Interviewer: How does an antibody hold a surface where acidic and basic side chains sit between a serine-rich loop and a hydrophobic stretch of helix? That is the problem posed by this site on a DUF732 domain-containing protein from Prochlorococcus.

The target: MKSFLFLLFLFSNSLYPVFSQSNLLESVKKNPNEARNICNKFREFNSKGISASSDKAIEYISKRNKLTPVNAEIFSIYVIGLHCPDII

The starting Fv, numbered sequentially along each chain: VH: EVQLVESGGGLVKPGGSLRLSCAASGFTFPNLKMHWVRQTPEKRLEWVATIDVMGIGTYFPDSVKGRFTISRDNAKNSLYLQMNSLRAEDTAVYYCARFLVVDDDPNIDENKVWGQGTTVTVSS VL: DIVMTQTPLSLSVTPGQPASISCKSSQRDPDPDYKSRVNWYLQKPGQSPQLLIYYVSNRASGVPDRFSGSGSGTDFTLKISRVEAEDVGVYYCMQKLNNLITFGGGTKVEIK

This is the structural model for those sequences.
Amino acid sequence: MKSFLFLLFLFSNSLYPVFSQSNLLESVKKNPNEARNICNKFREFNSKGISASSDKAIEYISKRNKLTPVNAEIFSIYVIGLHCPDII
Amino acid sequence: EVQLVESGGGLVKPGGSLRLSCAASGFTFPNLKMHWVRQTPEKRLEWVATIDVMGIGTYFPDSVKGRFTISRDNAKNSLYLQMNSLRAEDTAVYYCARFLVVDDDPNIDENKVWGQGTTVTVSS
Amino acid sequence: DIVMTQTPLSLSVTPGQPASISCKSSQRDPDPDYKSRVNWYLQKPGQSPQLLIYYVSNRASGVPDRFSGSGSGTDFTLKISRVEAEDVGVYYCMQKLNNLITFGGGTKVEIK
Repeated sequence: MKSFLFLLFLFSNSLYPVFSQSNLLESVKKNPNEARNICNKFREFNSKGISASSDKAIEYISKRNKLTPVNAEIFSIYVIGLHCPDII
Repeated sequence: EVQLVESGGGLVKPGGSLRLSCAASGFTFPNLKMHWVRQTPEKRLEWVATIDVMGIGTYFPDSVKGRFTISRDNAKNSLYLQMNSLRAEDTAVYYCARFLVVDDDPNIDENKVWGQGTTVTVSS
Repeated sequence: DIVMTQTPLSLSVTPGQPASISCKSSQRDPDPDYKSRVNWYLQKPGQSPQLLIYYVSNRASGVPDRFSGSGSGTDFTLKISRVEAEDVGVYYCMQKLNNLITFGGGTKVEIK
């Protein structure tokens, strides 16, 4: 009797946290031509002294890709990291 | 209710270090670019640091660049400012804050709030 | 660096009278179609700054319609159509241009 209850207690302590990945990263990976077009826009911004992290650039991506401002910022970070890491 | 609470201020000698914390509640902290702003004894407001939503991009004015670093822990809804090589001119009340990015941001009410501030005094 | 020049340094206003505060930026945003990122804040005595006006002219939630903002280019104005006792404090303009954030020097508003 005691050993059986002890084994049941050990099984009840298992925890398996589940974390979802951002769909934004997968979207950038699946659309490399789109990412290159965005990089070209960021190069255009940089040529005018506008950072890709500026409010103007974030607003552009938010409206272009129909993303919330925070998701546009994350999306832009992924595009730069994967396709145009020289962008400022 | 949206709240920002700064802590970690105190008296420190020139050349010393302090680490400030900001605890956030009542909004979705991981979705926000965050900032530190200080108010000098002369009542001037000065921007000090910005961190992006992912904690990768950081930005500083020349007055603190190289001496201050900003970080965040999104799991703890916390923002940090590490201040090194402190100078007398760093004496101020330090606020954590957020600012709007677009004019139709659905989180506009969350952008109204500054913390209560924490006082840093750099004196011999 | 960008400089925001805020005038006047102080105002003493009879209750019910208008007030006007000016901010001038040392640098124009070169894009005429991009809405300027100029905000106005009020710091009431003993409190943290609070947002009044964002993007030149938009009132933040809960801000009375006696507050209005206007301006373009390098010149921006906050107006209070009828100053009330609760409006006392220090007013600050702020501009975001690119990744730079700059505050005006402040305007203390008090009732005479």

Designer: Every structure and binding outcome here is computed, and none comes from an assay. Each candidate is compared with the template, the best design so far.

Interviewer: Light-chain Asn99 in CDR-L3 hydrogen-bonds to target Ser51 and Ser53. Verdict on p.Asn99Lys?

Designer: Strongly detrimental, by prediction. No reliable bound arrangement emerges, so I can only infer that a long, charged lysine cannot replace a short amide against those serines.

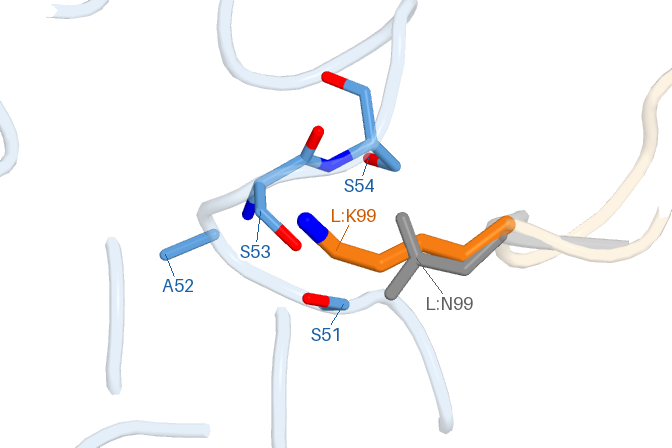
Light-chain p.Asn99Lys is overlaid on the template's pose, with the old side chain gray, the new one orange and target Ser51 to Ser54 blue. Here and below, any dashes link polar atoms that lie close in one sampled model; some don't hold up in repeat predictions, and the text doesn't count them.

Interviewer: Heavy-chain Leu32 in CDR-H1 grazes target Val70. Is p.Leu32Pro an upgrade?

Designer: Yes, a large predicted upgrade, and it becomes the template. Proline also only grazes Val70. Heavy-chain Val53 gains a backbone hydrogen bond to target Glu73, although heavy-chain Lys33 loses its salt bridge there, and heavy-chain Asn31 and Val53 leave Val70. Proline may help by constraining the loop's shape.

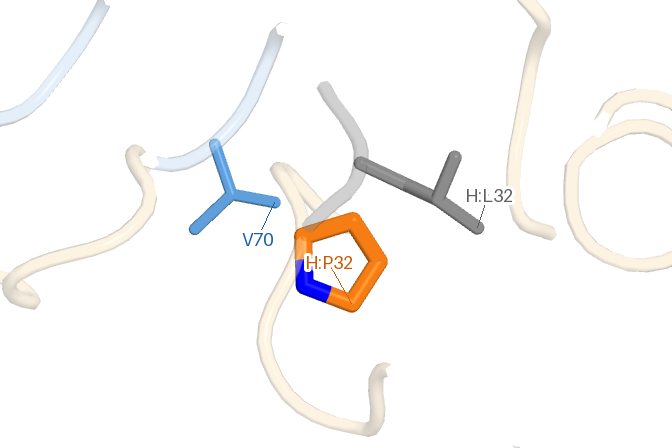
Heavy-chain p.Leu32Pro is shown beside target Val70.

Interviewer: Light-chain Lys96 in CDR-L3 lies against target Asp55 and forms a salt bridge with it. Does binding get worse or better with p.Lys96Gly?

Designer: Much worse, the prediction says. Glycine makes no lasting contact, and light-chain Asn99 loses its bond to target Ser51. Removing a positive partner for Asp55 is the likely cost.

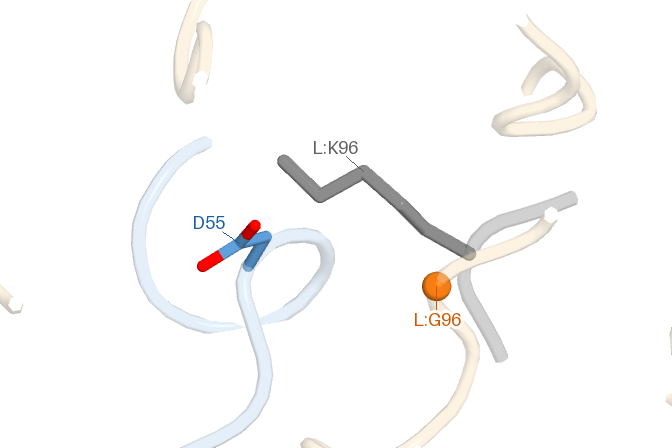
Light-chain p.Lys96Gly is shown beside target Asp55.

Interviewer: Heavy-chain Asp104 in CDR-H3 brushes target Lys63. Light-chain Arg37 in CDR-L1 rests on target Asp55 and pairs with Glu59. Evaluate the effect of heavy-chain p.Asp104Leu + light-chain p.Arg37Leu on affinity.

Designer: Predicted affinity decreases. Leu37 still meets Asp55 but cannot form the salt bridge, and Leu104 has no stable contact. CDR-H3 contacts with target Ile58 and Pro69 go too, as does light-chain Asn99's bond to Ser51. The lost charge pair is a plausible cause, but neither mutation is isolated.

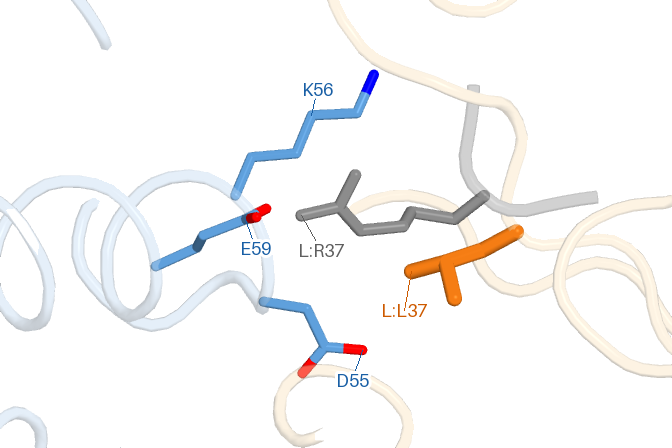
Light-chain p.Arg37Leu is shown with target Asp55, Lys56 and Glu59.

Interviewer: Light-chain Tyr34 in CDR-L1 leans on target Lys56. Where does p.Tyr34Phe stand relative to the template?

Designer: About level in modelled binding, so the template stays. Phenylalanine touches Lys56 and Glu59, and light-chain Asp31 settles against Lys56. The hydroxyl appears dispensable.

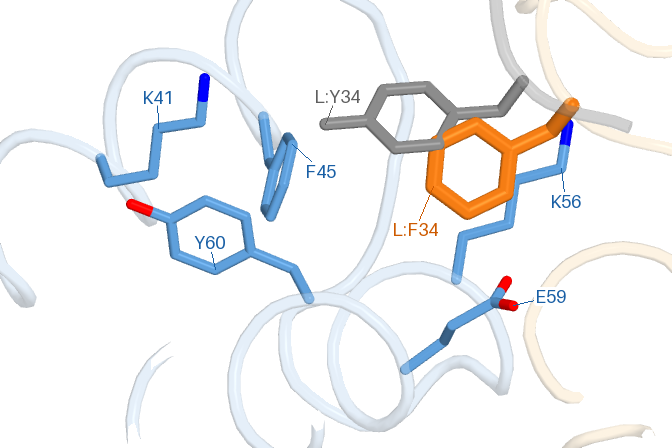
Light-chain p.Tyr34Phe is shown with target Phe45, Lys56 and Glu59.

Interviewer: Heavy-chain Met54 in CDR-H2 sits against target Ile74, Ile77 and Tyr78. Tell me what p.Met54Leu does to affinity.

Designer: It raises predicted affinity and is carried forward. Leucine touches the same residues, so the contacts alone don't explain the gain. A less flexible hydrophobic side chain may cost less to hold in place.

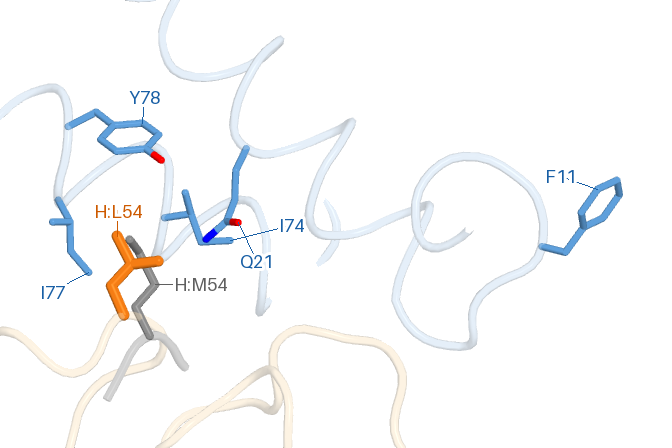
Heavy-chain p.Met54Leu is shown with target Ile74, Ile77 and Tyr78.

Interviewer: Heavy-chain Asp52 in CDR-H2 touches target Ile77 and lies near Glu73, another negative charge. Verdict on p.Asp52Thr?

Designer: Detrimental, as computed. Threonine only skims target Ser53 and Glu73. Heavy-chain Leu54 loses its packing with target Tyr78, and heavy-chain Lys33 with Glu73. Those losses seem to outweigh both the relief of repulsion and a new salt bridge from heavy-chain Asp103 to target Lys63.

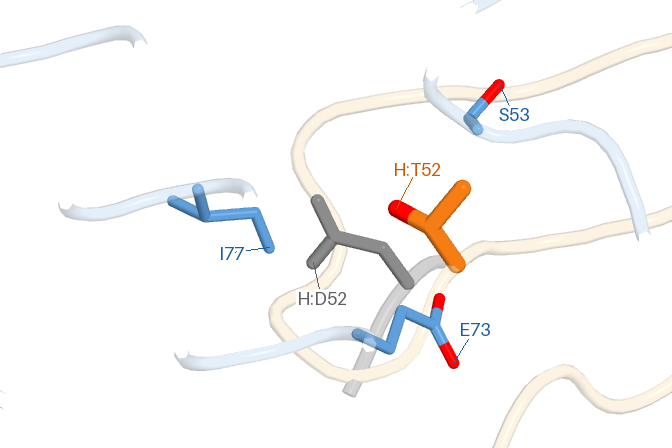
Heavy-chain p.Asp52Thr is shown with target Ser53, Glu73 and Ile77.

Interviewer: Heavy-chain Pro30 in CDR-H1 lightly touches target Gln21, Val70 and Ile74. Light-chain Tyr55 in CDR-L2 has no consistent contact. Is heavy-chain p.Pro30Ser + light-chain p.Tyr55Glu an upgrade?

Designer: No, it's a large predicted downgrade. Ser30 grazes Val70, and Glu55 finds no stable partner. Light-chain Tyr34 gains a bond to the backbone of target Lys56, but heavy-chain Val53 loses its bond to Glu73, and heavy-chain Val101 and Val102 leave target Ile58 and Pro69. A looser loop or extra negative charge could be responsible.

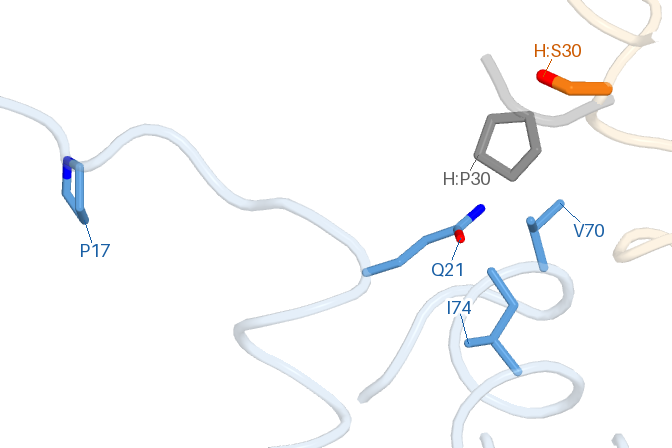
Heavy-chain p.Pro30Ser is shown with target Gln21, Val70 and Ile74.

Interviewer: The template keeps those glancing heavy-chain Pro30 contacts, with light-chain Tyr34 against target Lys56. Does binding get worse or better with heavy-chain p.Pro30Met + light-chain p.Tyr34Arg?

Designer: Most likely far worse, by prediction. The modelled complex is too uncertain to show contacts. Arginine might repel Lys56, or losing proline might loosen CDR-H1, and the two effects cannot be separated.

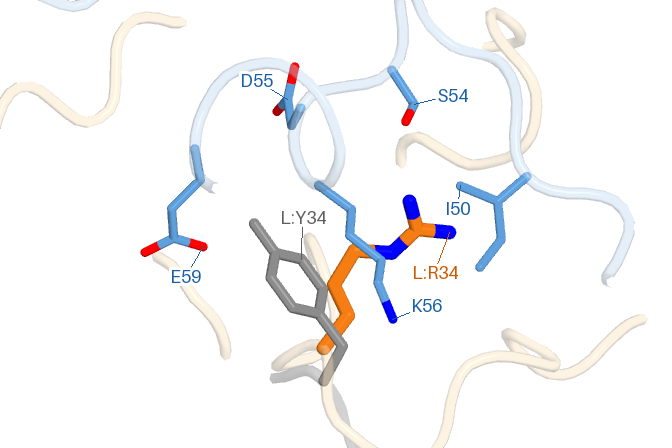
Light-chain p.Tyr34Arg is overlaid on the template's pose near target Asp55, Lys56 and Glu59.

Interviewer: Heavy-chain Leu54 covers target Ile74, Ile77 and Tyr78. Light-chain Asn98 in CDR-L3 hydrogen-bonds to the target backbone at Gly49 and Ser51, and rests on Ile50 and Ser51. Evaluate heavy-chain p.Leu54Tyr + light-chain p.Asn98Met.

Designer: Computed affinity decreases sharply, and no dependable pose results. Methionine cannot reproduce the amide's hydrogen bonds, and tyrosine may crowd the hydrophobic patch. Either could account for it.

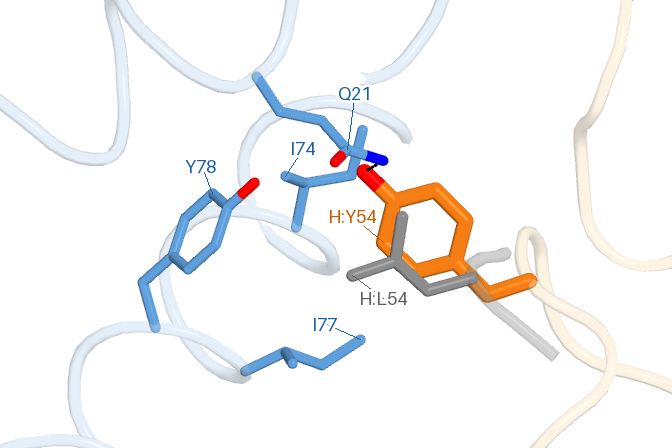
Heavy-chain p.Leu54Tyr is shown with target Ile74, Ile77 and Tyr78.

Interviewer: Heavy-chain Val53 in CDR-H2 nestles against target Glu73 and Ile74, with a backbone hydrogen bond to Glu73. Where does p.Val53Thr stand?

Designer: Behind the template in predicted binding. Threonine touches target Val70 and Glu73 but gives up Ile74 and the hydrogen bond, while heavy-chain Phe29 picks up target Thr68. Threonine is close to valine in shape, which suggests that its hydroxyl suits this spot less than a methyl.

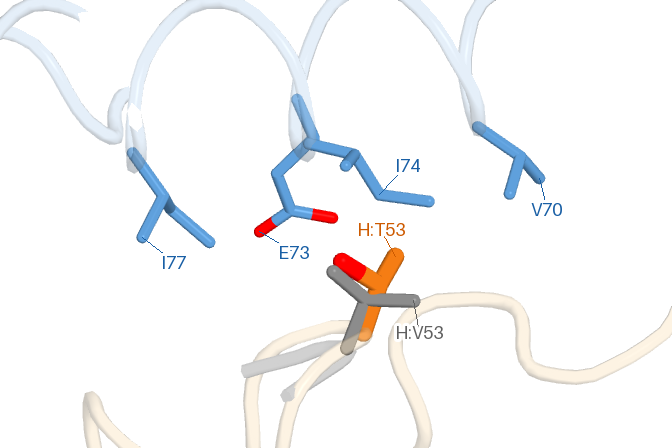
Heavy-chain p.Val53Thr is shown with target Val70, Glu73 and Ile74.

Interviewer: Heavy-chain Asp52 still sits against target Ile77, near Glu73. Tell me what p.Asp52Leu does to affinity.

Designer: It greatly lowers expected affinity. Leucine only brushes target Ser53 and Glu73. Heavy-chain Val53 loses its backbone bond, and heavy-chain Leu54 leaves Ile77 and Tyr78. New contacts, from heavy-chain Ile56 to target Ile77 and light-chain Asp31 to target Lys56, don't compensate. Both replacements disturb Leu54, so aspartate may help position this loop.

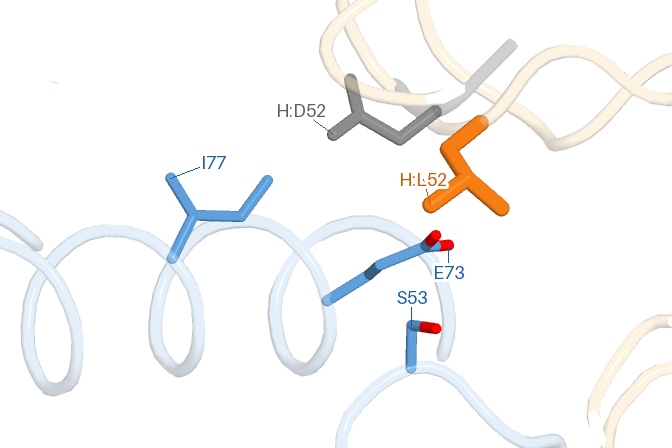
Heavy-chain p.Asp52Leu is shown with target Ser53, Glu73 and Ile77.

Interviewer: In CDR-H3, heavy-chain Leu100 grazes target Asp55, and heavy-chain Asp103 lies near the like-charged target Glu59. Verdict on p.Leu100Pro + p.Asp103Tyr?

Designer: Beneficial, by prediction, and both join the template. Pro100 still only grazes Asp55, while Tyr103 makes a backbone hydrogen bond to Glu59. Heavy-chain Lys33 and Asp105 lose packing against target Glu73 and Pro69, respectively. Less repulsion, a stiffer loop or both could explain the gain.

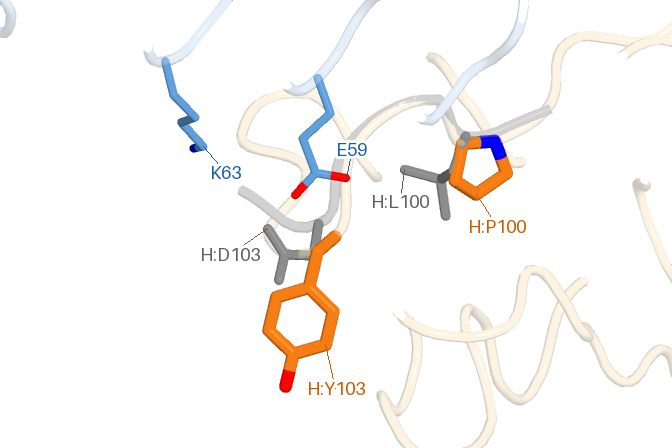
Heavy-chain p.Leu100Pro + p.Asp103Tyr is shown with target Glu59 and Lys63.

Interviewer: Heavy-chain Pro32 now rests on target Val70, and heavy-chain Tyr103 has that bond to Glu59. Is p.Pro32Ala + p.Tyr103Pro an upgrade?

Designer: No, a steep predicted downgrade. Ala32 loses contact as heavy-chain Asn31 takes up Val70, and Pro103 scarcely reaches Glu59. Heavy-chain Lys33 loses hydrogen bonds to target Ser53 and Glu73, and heavy-chain Val102 leaves Glu59. Alanine may relax CDR-H1, while proline leaves position 103 without a backbone hydrogen to donate. Their shares are unknown.

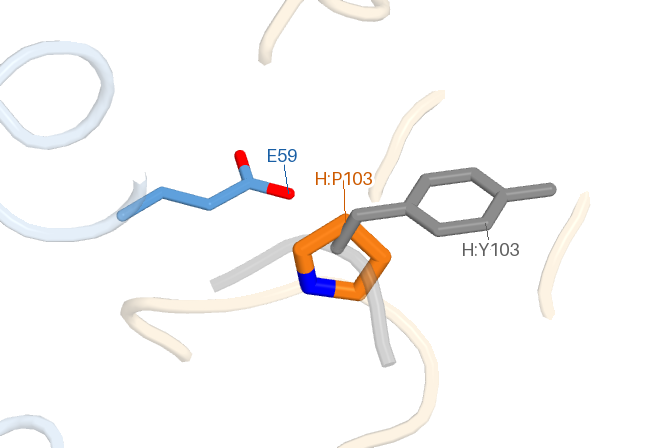
Heavy-chain p.Tyr103Pro is shown beside target Glu59.

Interviewer: Light-chain Asp29 in CDR-L1 forms a salt bridge with target Lys56. Does binding get worse or better with p.Asp29Tyr?

Designer: Most likely neither, as modelled, so the template stays. Tyrosine has no lasting contact. Light-chain Tyr55 gains a hydrogen bond to target Glu59, while light-chain Asn99 loses one to Ser51. The salt bridge seems either minor or readily offset.

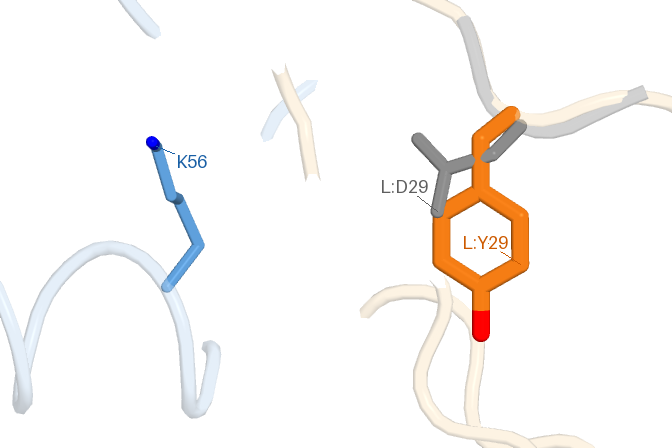
Light-chain p.Asp29Tyr is shown beside target Lys56.

Interviewer: Which candidate ranks highest overall?

Designer: The one carrying heavy-chain p.Leu32Pro + p.Met54Leu + p.Leu100Pro + p.Asp103Tyr. Its predicted binding is far better than the starting design's, and its interface is modelled with confidence.

Its sequence: VH: EVQLVESGGGLVKPGGSLRLSCAASGFTFPNPKMHWVRQTPEKRLEWVATIDVLGIGTYFPDSVKGRFTISRDNAKNSLYLQMNSLRAEDTAVYYCARFPVVYDDPNIDENKVWGQGTTVTVSS VL: DIVMTQTPLSLSVTPGQPASISCKSSQRDPDPDYKSRVNWYLQKPGQSPQLLIYYVSNRASGVPDRFSGSGSGTDFTLKISRVEAEDVGVYYCMQKLNNLITFGGGTKVEIK

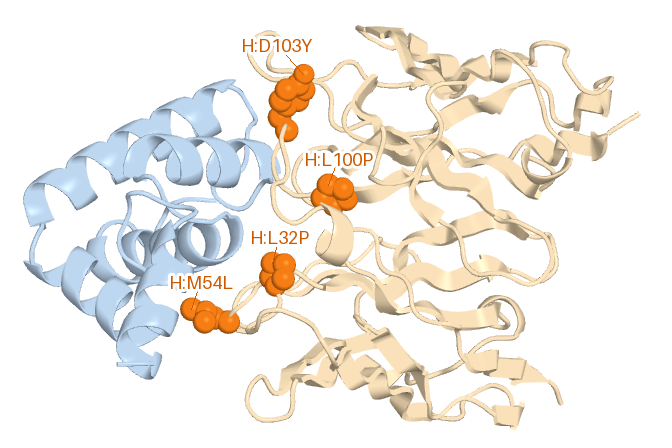
The final complex shows the target in pale blue and the binder in pale orange, with side chains that differ from the start as orange spheres.

Interviewer: What does this target want from a binder?

Designer: Along target Ile74, Ile77 and Tyr78, the predictions favor compact hydrophobic side chains, heavy-chain Val53 and Leu54, with Asp52 beside them despite its nearness to target Glu73. They also favor proline at heavy-chain 32, and heavy-chain Pro100 and Tyr103 taken together.

For the polar part of the site, they favor positive light-chain residues facing the target's acids: Lys96 at Asp55 and, less certainly, Arg37 at Glu59. The serine-rich loop appears to suit short amides, light-chain Asn99 and probably Asn98. Light-chain 34 tolerates phenylalanine, and light-chain 29 tolerates tyrosine.

They argue against threonine at heavy-chain 53, threonine or leucine at heavy-chain 52, glycine at light-chain 96 and lysine at light-chain 99. Replacing heavy-chain Pro30 also looks risky, though that evidence comes only from paired mutations.